# A nanobody against a DUF4926 domain-containing protein from Mucilaginibacter

The nanobody (VHH) covered a mostly helical surface of its target, a DUF4926 domain-containing protein from Mucilaginibacter. Leucines and tyrosines gave this surface a partly hydrophobic character, with polar and charged side chains lying among them. All structures and outcomes described here were computed rather than measured, so even the most plausible effect on binding remains a prediction.

Target sequence: MNPDELTGLTVMVHPLLWDDPAGRTGQIGVITEADRGQYDYLVRFDDKMRAHYSAGALQVLQPPEKLYELMENRATTLSPGVLNDLHTLVLLQRYGSARQFRTAFELVQQHEHLQPLATLSLEEALGEYRGCRVGR

Starting nanobody: QVQLQESGGGLVQAGGSLRLSCAASGSLASINLVGWYRQAPGKQRELLASITSRGITDYADSVKDRFTISRDNAKNTVYLQINSLKPEDTAVYYCNSFRFTGRGTLEEYWGQGTQVTVSS

Structure prediction before any mutation:
């Protein structure tokens, strides 16, 4: 995850966020501004309201490359339904419109077993970028 | 190989409605994502709506108040209900889908299209 290219990224406010003055836990929005200090992200929601969040407060989708890797490594241990859902998440991210990232988060929210496989915090995603030369 | 066939287009007066169908020749349950598109002459193809195998839907802002996508797995068919039609909705409407094969190969499928013509 390139921290300089976060504007336009679809995120979900962490559903278990301890304290959220904006009351948006579990809501899906889009990053509209990323501060140069990388500590604060402005997220716009469906009602056009905006709120600031840290990278640890936001969840992102695992990129398609990681989802493919997961499917390959776990092909014999994951149920057919979960494998089908992981394929759908890949399709939505690679071939869908920008708004279909929202569809991907909705799929994850409705199927709890997908959350640990298909999402990570923005903080974790940024840490993985610094340790990996491969982009999105 | 999955084949998709659109139907339900035609000539309709402004303000009218049509129900478009996208019938699949394979099991729809193995089809992860179905999209409805349209293409007017000289324009790029536009995604209007999509539905996942779990029934989660998405709509373009331009149509979300007027169009409804649904699926009927028993009939292997995805529908697009198009209401309050306007002359600018005149286009060929296409459905598409994707399928992952057992070897990780992605296959994309398109129907032949169905014409929708909206008279003023």
């Amino acid at each position: 995850m390139n921290p300089d290219e976060l504007t336009g990224l679809t995120v979900m406010v962490h559903p278990l966020l301890w304290d959220d003055p904006a009351g948006r836990t579990g809501q899906i929005g889009v990053i509209t501004e990323a501060d140069r200090g990388q500590y604060d992200y402005l997220v716009r929601f469906d009602d056009k309201m905006r709120a600031h969040y840290s990278a640890g407060a936001l969840q992102v989708l695992q990129p398609p490359e990681k989802l493919y890797e997961l499917m390959e490594n776990r092909a014999t241990t994951l149920s057919p339904g979960v494998l089908n859902d992981l394929h759908t998440l890949v399709l939505l991210q690679r071939y869908g419109s920008a708004r279909q990232f929202r569809t991907a988060f909705e799929l994850v929210q409705q199927h709890e077993h997908l959350q640990p496989l298909a999402t990570l915090s923005l903080e974790e995603a940024l840490g993985e970028y610094r340790g990996c030369r491969v982009g999105r | 190989q999955v084949q998709l066939q659109e139907s339900g287009g035609g000539l309709v007066q402004a303000g009218g409605s049509l129900r478009l169908s996208c019938a699949a020749s394979g099991s729809l349950a193995s089809i992860n994502l179905v999209g409805w598109y349209r293409q007017a002459p000289g324009k790029q193809r536009e995604l209007l709506a999509s539905i996942t195998s779990r029934g989660i839907t998405d709509y373009a802002d331009s149509v979300k108040d007027r169009f409804t996508i649904s699926r009927d797995n028993a009939k292997n068919t995805v529908y697009l209900q198009i209401n309050s039609l306007k002359p600018e909705d005149t286009a060929v409407y296409y459905c598409n889908s994707f399928r992952f094969t057992g070897r990780g190969t992605l296959e994309e499928y398109w129907g032949q299209g169905t014409q929708v013509t909206v008279s003023s």

Residues are numbered sequentially along each chain, without an antibody numbering scheme. In the starting model, the binder's L33, F98, F100 and L106 gathered around the target's L91 and its neighbours. From CDR2, I56 lay against the target helix running from T103 to Q110, while R54 and D58 formed salt bridges with the target's D85 and R99, respectively. In each round, a script made substitutions in the best design so far, called the reference.

## Round 1: L to Y at position 33

Changing L to Y at position 33, in CDR1, gave a better predicted binder. The leucine had rested against the target's L91 and L92. The tyrosine kept the L92 contact and added a hydrogen bond to the target's Q100. It probably suited the site because its ring could cover hydrophobic surface while its hydroxyl reached a polar partner. This design became the reference.

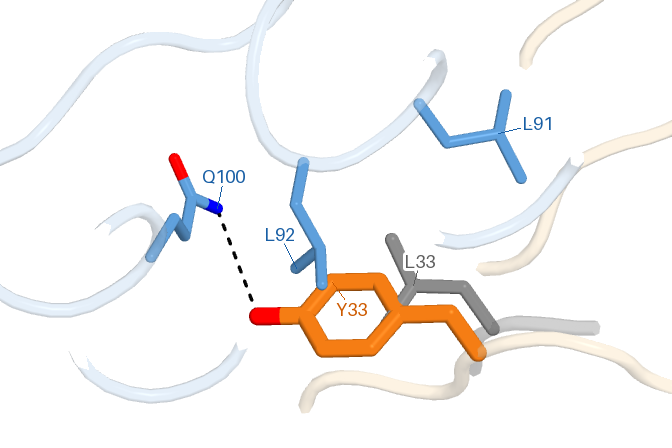
L to Y at position 33, with the old side chain in gray, the new one in orange and the target's L91, L92 and Q100 in blue. Only one of the repeated predictions is pictured each time, with dashes for its possible hydrogen bonds; the description keeps to bonds found in a majority of the models.

## Round 2: Y to F at position 33

The predicted effect of Y to F at position 33 was strongly negative. Where the tyrosine had touched the target's L92 and bonded to its Q100, the variant could not be placed reliably on the target at all. Phenylalanine lacks only the hydroxyl, which suggests that this group and its hydrogen bond mattered for seating an aromatic ring here. The reference kept Y33.

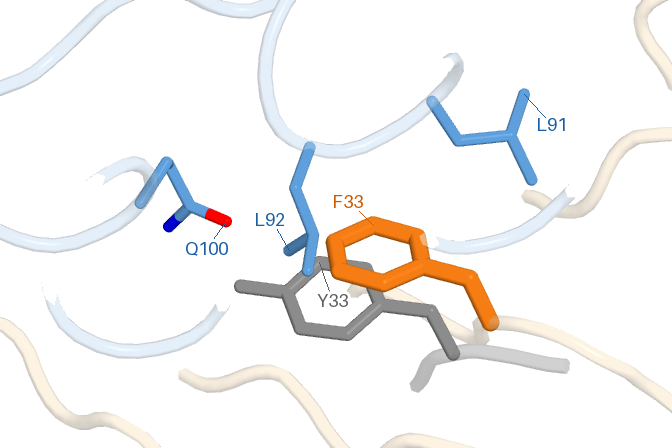
Y to F at position 33, beside the target's L91, L92 and Q100.

## Round 3: R to H at position 103

Substituting R to H at position 103, in CDR3, left predicted binding about the same. The arginine had formed a salt bridge with the target's E72, whereas the histidine made no lasting contact. That bridge apparently contributed little, as can happen when water competes well for both charges. The substitution was not carried forward.

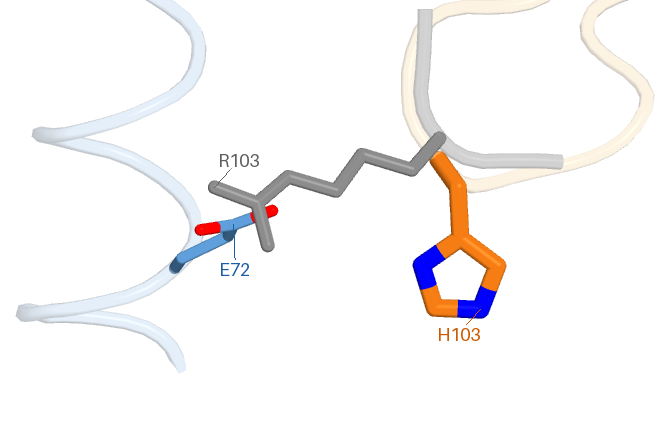
R to H at position 103, shown with the target's E72.

## Round 4: Y to F at position 33 and R to K at position 54

Combining Y to F at position 33 with R to K at position 54, in CDR2, produced a far poorer predicted binder. In the reference, Y33 bonded to the target's Q100, and R54 paired with the target's D85 while lying against its L107 and H111. The variant had no dependable binding arrangement. Since F33 alone had already caused such a loss, the round revealed little about the lysine. Neither change was kept.

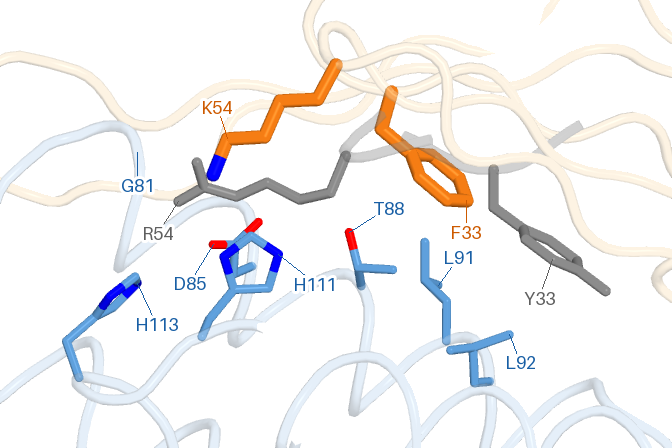
R to K at position 54 and Y to F at position 33, with target residues including D85, L91, L92 and H111.

## Round 5: Y to E at position 59

For Y to E at position 59, in CDR2, the predicted effect was negative. The tyrosine had only grazed the target's R99, and the glutamate variant made a backbone hydrogen bond to it. A negative charge near an arginine might look attractive, but no salt bridge appeared. The contacts did not explain the decline, and Y59 stayed.

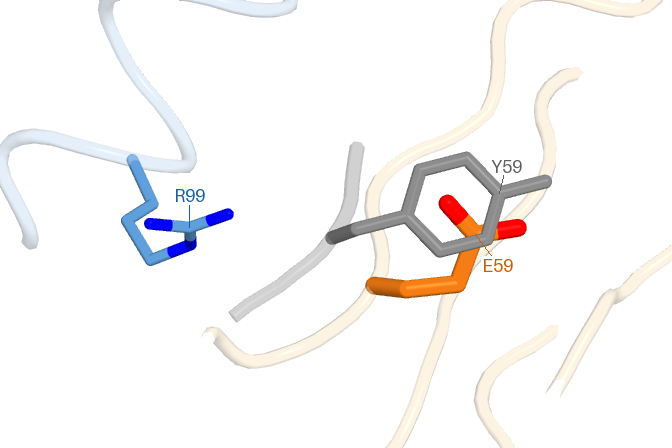
Y to E at position 59, next to the target's R99.

## Round 6: S to E at position 30 and I to F at position 56

With S to E at position 30 in CDR1 and I to F at position 56 in CDR2, the nanobody was a much poorer predicted binder. S30 had made no persistent contact, while I56 had nestled against the target's T103, L107 and Q110. The variant's placement was too uncertain to assign contacts. A larger, rigid ring may have fitted badly against that helix, although the new charge could also have been responsible. The reference was unchanged.

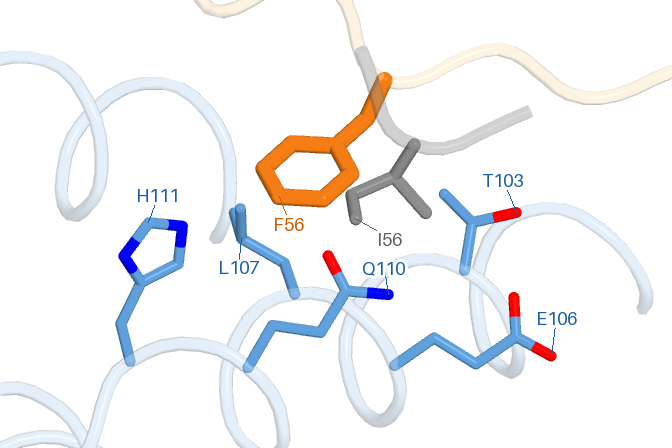
I to F at position 56, among the target's T103, E106, L107, Q110 and H111.

## Round 7: F to S at position 100 and G to M at position 104

The CDR3 substitutions F to S at position 100 and G to M at position 104 had a roughly neutral predicted effect. Serine touched the target's H87, as phenylalanine had, and methionine brushed the target's Y68 and R94 as lightly as glycine had. The binder's R103 also gained contact with that tyrosine. The ring at position 100 therefore seemed dispensable, unless the changes offset each other. Neither was adopted.

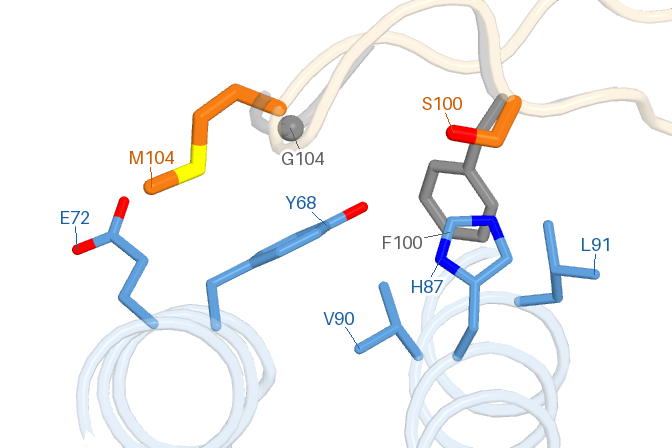
F to S at position 100 and G to M at position 104, with the target's Y68, E72, H87, V90 and L91.

## Round 8: T to I at position 52 and F to T at position 98

Together, T to I at position 52 in CDR2 and F to T at position 98 in CDR3 had a positive predicted effect. T52 had touched only the target's T88, but isoleucine also reached its L92, T103 and L107. At position 98, threonine preserved contact with the target's L91 and Y95 and added a hydrogen bond to the latter. Elsewhere, the binder's N32 gained a hydrogen bond to the backbone of the target's N84, and the binder's L106 met the target's R94.

Fuller hydrophobic packing and the added polar contacts could each have helped, and neither substitution was tested alone. Both entered the new reference.

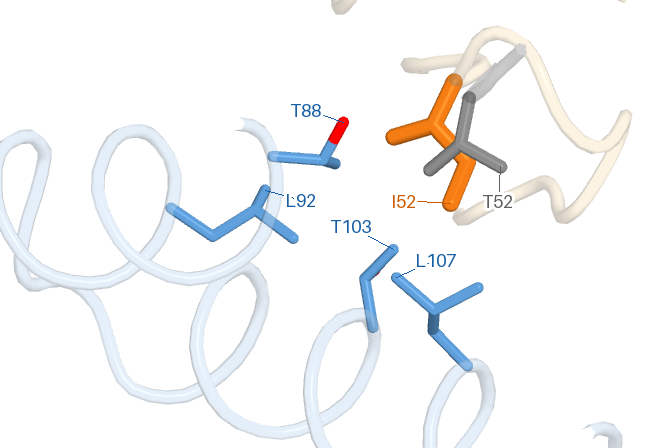
T to I at position 52, facing the target's T88, L92, T103 and L107.

## Round 9: G to F at position 104

Predicted binding was essentially unchanged by G to F at position 104. A backbone hydrogen bond to the target's Y68 gave way to packing against the same residue. The binder's R54 added packing against the target's D85, while its T98 lost packing against the target's Y95. These gains and losses may have cancelled, and the reference retained glycine.

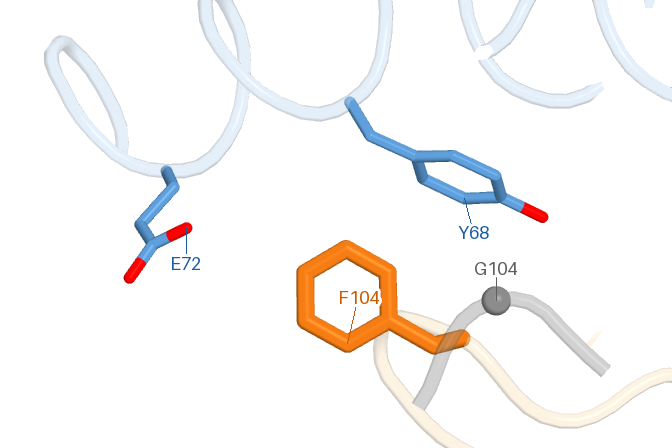
G to F at position 104, near the target's Y68 and E72.

## Round 10: Y to I at position 33 and Y to Q at position 59

Pairing Y to I at position 33 with Y to Q at position 59 yielded a poorer predicted binder. In the reference, Y33 lay against the target's L91, L92 and Y95 and bonded to its Q100. Isoleucine retained only L92, while position 59 remained in marginal contact with the target's R99. Some packing was gained elsewhere, but the binder's L47, N96 and L106 lost interactions with the target's R99, Y95 and R94, respectively.

Removing Y33 was a plausible cause, although position 59 had also proved sensitive in round 5. The contacts did not show why this pair was tolerated better than F33 had been. Both substitutions were discarded.

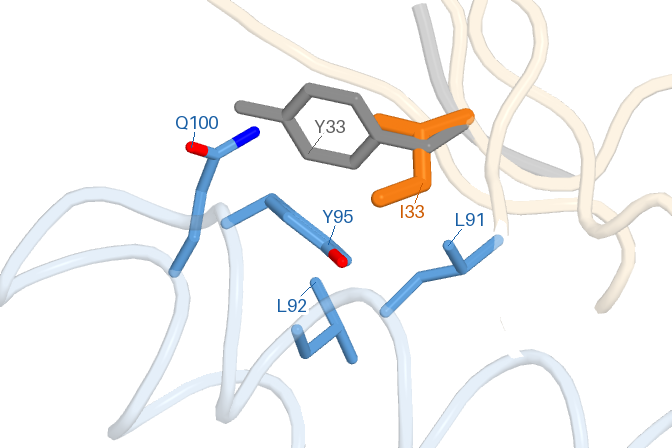
Y to I at position 33, with the target's L91, L92, Y95 and Q100.

## Round 11: D to N at position 58

D to N at position 58, in CDR2, had a large negative predicted effect. The aspartate had lain against the target's R99 and formed a salt bridge with it, and the variant lacked any convincing fit to the target. Asparagine is nearly the same size but neutral, so the lost charge was the likeliest explanation. D58 remained in the reference.

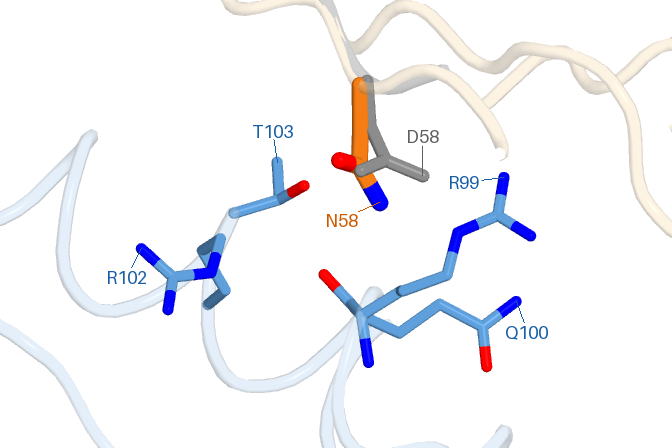
D to N at position 58, with the variant laid onto the earlier design's pose beside the target's R99, Q100, R102 and T103.

## Round 12: N to K at position 96 and G to R at position 104

Introducing N to K at position 96 and G to R at position 104, both in CDR3, made a better predicted binder. Lysine hydrogen-bonded to the target's Y95, as asparagine had. Arginine replaced glycine's backbone bond to the target's Y68 with packing against it, and formed salt bridges with the target's E65 and E72. The binder also gained a backbone hydrogen bond from R103 to the target's H87 and a hydrogen bond from E108 to the target's Y95. Packing by the binder's R54 and T98 shifted as in round 9.

Arginine can lie along a ring while offering its charge to nearby glutamates, which might explain a gain not seen with methionine or phenylalanine. K96 could have shared the credit, however. The reference took on both substitutions.

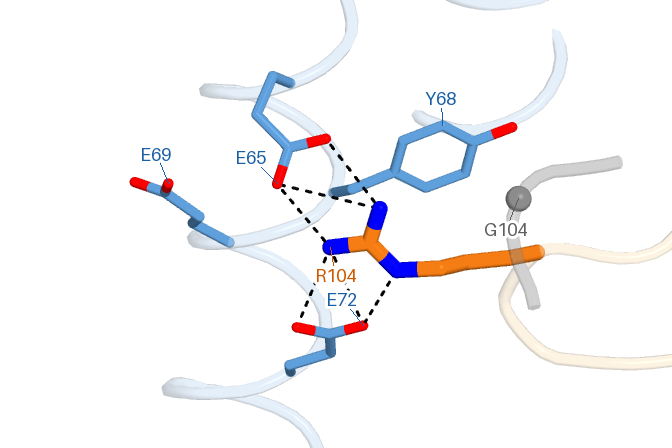
G to R at position 104, alongside the target's E65, Y68, E69 and E72.

## Round 13: R to K at position 54 and R to G at position 104

When R to K at position 54 accompanied R to G at position 104, the predicted effect was strongly negative. Lysine kept the salt bridge to the target's D85 and the contacts with its L107 and H111. Glycine gave up the bridges to the target's E65 and E72 and only skimmed its Y68 and R94. The backbone bond between the binder's R103 and the target's H87 also vanished.

The visible losses pointed to position 104, but lysine may have been an imperfect replacement at position 54 despite its similar contacts. The reference kept both arginines.

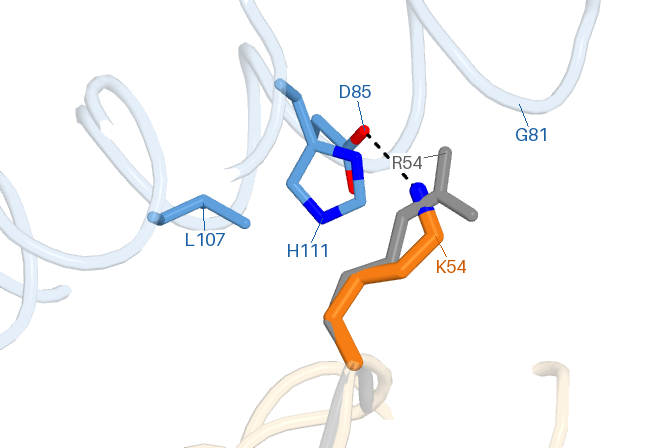
R to K at position 54, with the target's G81, D85, L107 and H111.

## Round 14: D to Y at position 58 and Y to D at position 59

Swapping neighbours, D to Y at position 58 and Y to D at position 59, resulted in a far poorer predicted binder. The reference held the target's R99 through a salt bridge from D58 and a backbone hydrogen bond from Y59. No trustworthy complex emerged for the variant. Net charge was unchanged, suggesting that the acid's exact location mattered, although tyrosine's bulk at position 58 may also have interfered. The swap was dropped.

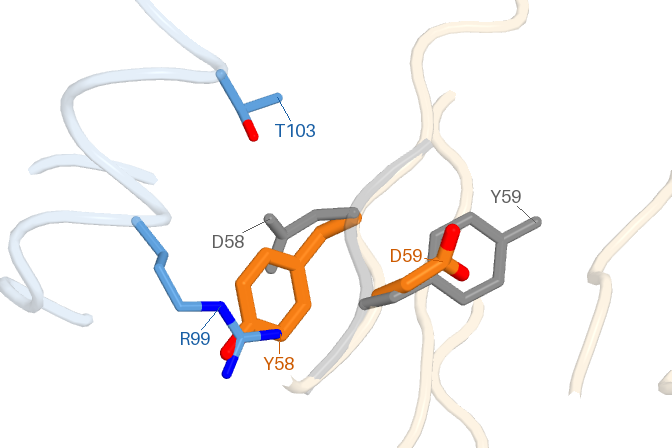
D to Y at position 58 and Y to D at position 59, superimposed on the earlier design's pose near the target's R99 and T103.

## Round 15: D to K at position 58

With D to K at position 58, the predicted effect was again strongly negative. The substitution put a positive charge where aspartate had paired with the target's R99, and the nanobody could no longer be positioned with confidence. Repulsion may have contributed, but neutral asparagine had already suggested that losing the acid was enough. The reference stood.

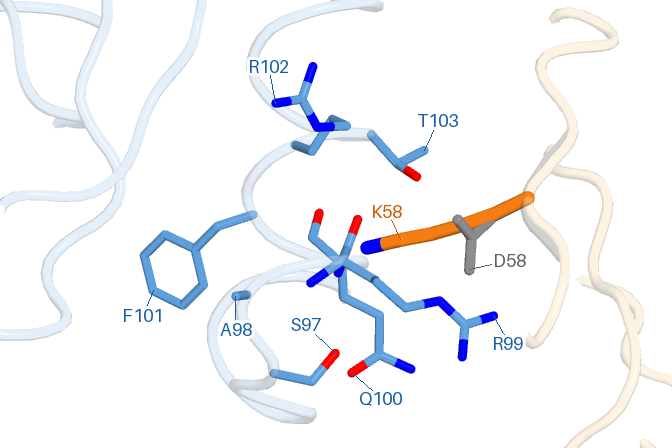
D to K at position 58, overlaid on the earlier design's pose with the target's S97 to T103, including R99.

## The final design

The best design was the reference from round 12, a far better predicted binder than the starting nanobody, with a confidently modelled interface. It carried L to Y at position 33, T to I at position 52, N to K at position 96, F to T at position 98 and G to R at position 104.

Final nanobody: QVQLQESGGGLVQAGGSLRLSCAASGSLASINYVGWYRQAPGKQRELLASIISRGITDYADSVKDRFTISRDNAKNTVYLQINSLKPEDTAVYYCKSTRFTGRRTLEEYWGQGTQVTVSS

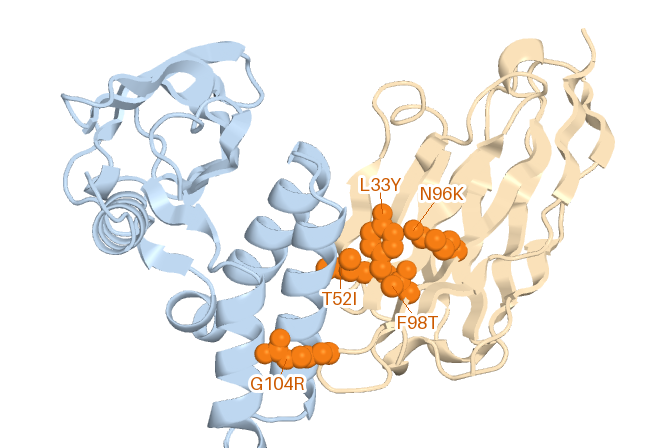
The whole final complex, with the target in pale blue, the binder in pale orange and the side chains that differ from the start as orange spheres.

## What this target wants from a binder

The predictions favored hydrophobic contact with the target's leucines, supported by well-placed polar groups. The clearest preferences, each backed by single substitutions, were tyrosine at binder position 33, bonding to the target's Q100, and aspartate at position 58, pairing with the target's R99.

Paired substitutions gave less direct support for isoleucine at position 52 against the target's L92 and L107, threonine at 98 and lysine at 96 bonding to the target's Y95, and arginine at 104 reaching the target's E65 and E72. The binder's R54 and I56 also carried the interface and appeared worth keeping, though neither was changed alone. Binder positions 100 and 103 seemed more tolerant.

The predictions disfavored removing the hydroxyl at binder position 33, placing glutamate at 59, and neutralizing, moving or reversing the charge at 58. Uncharged bulk at position 104 brought no predicted benefit.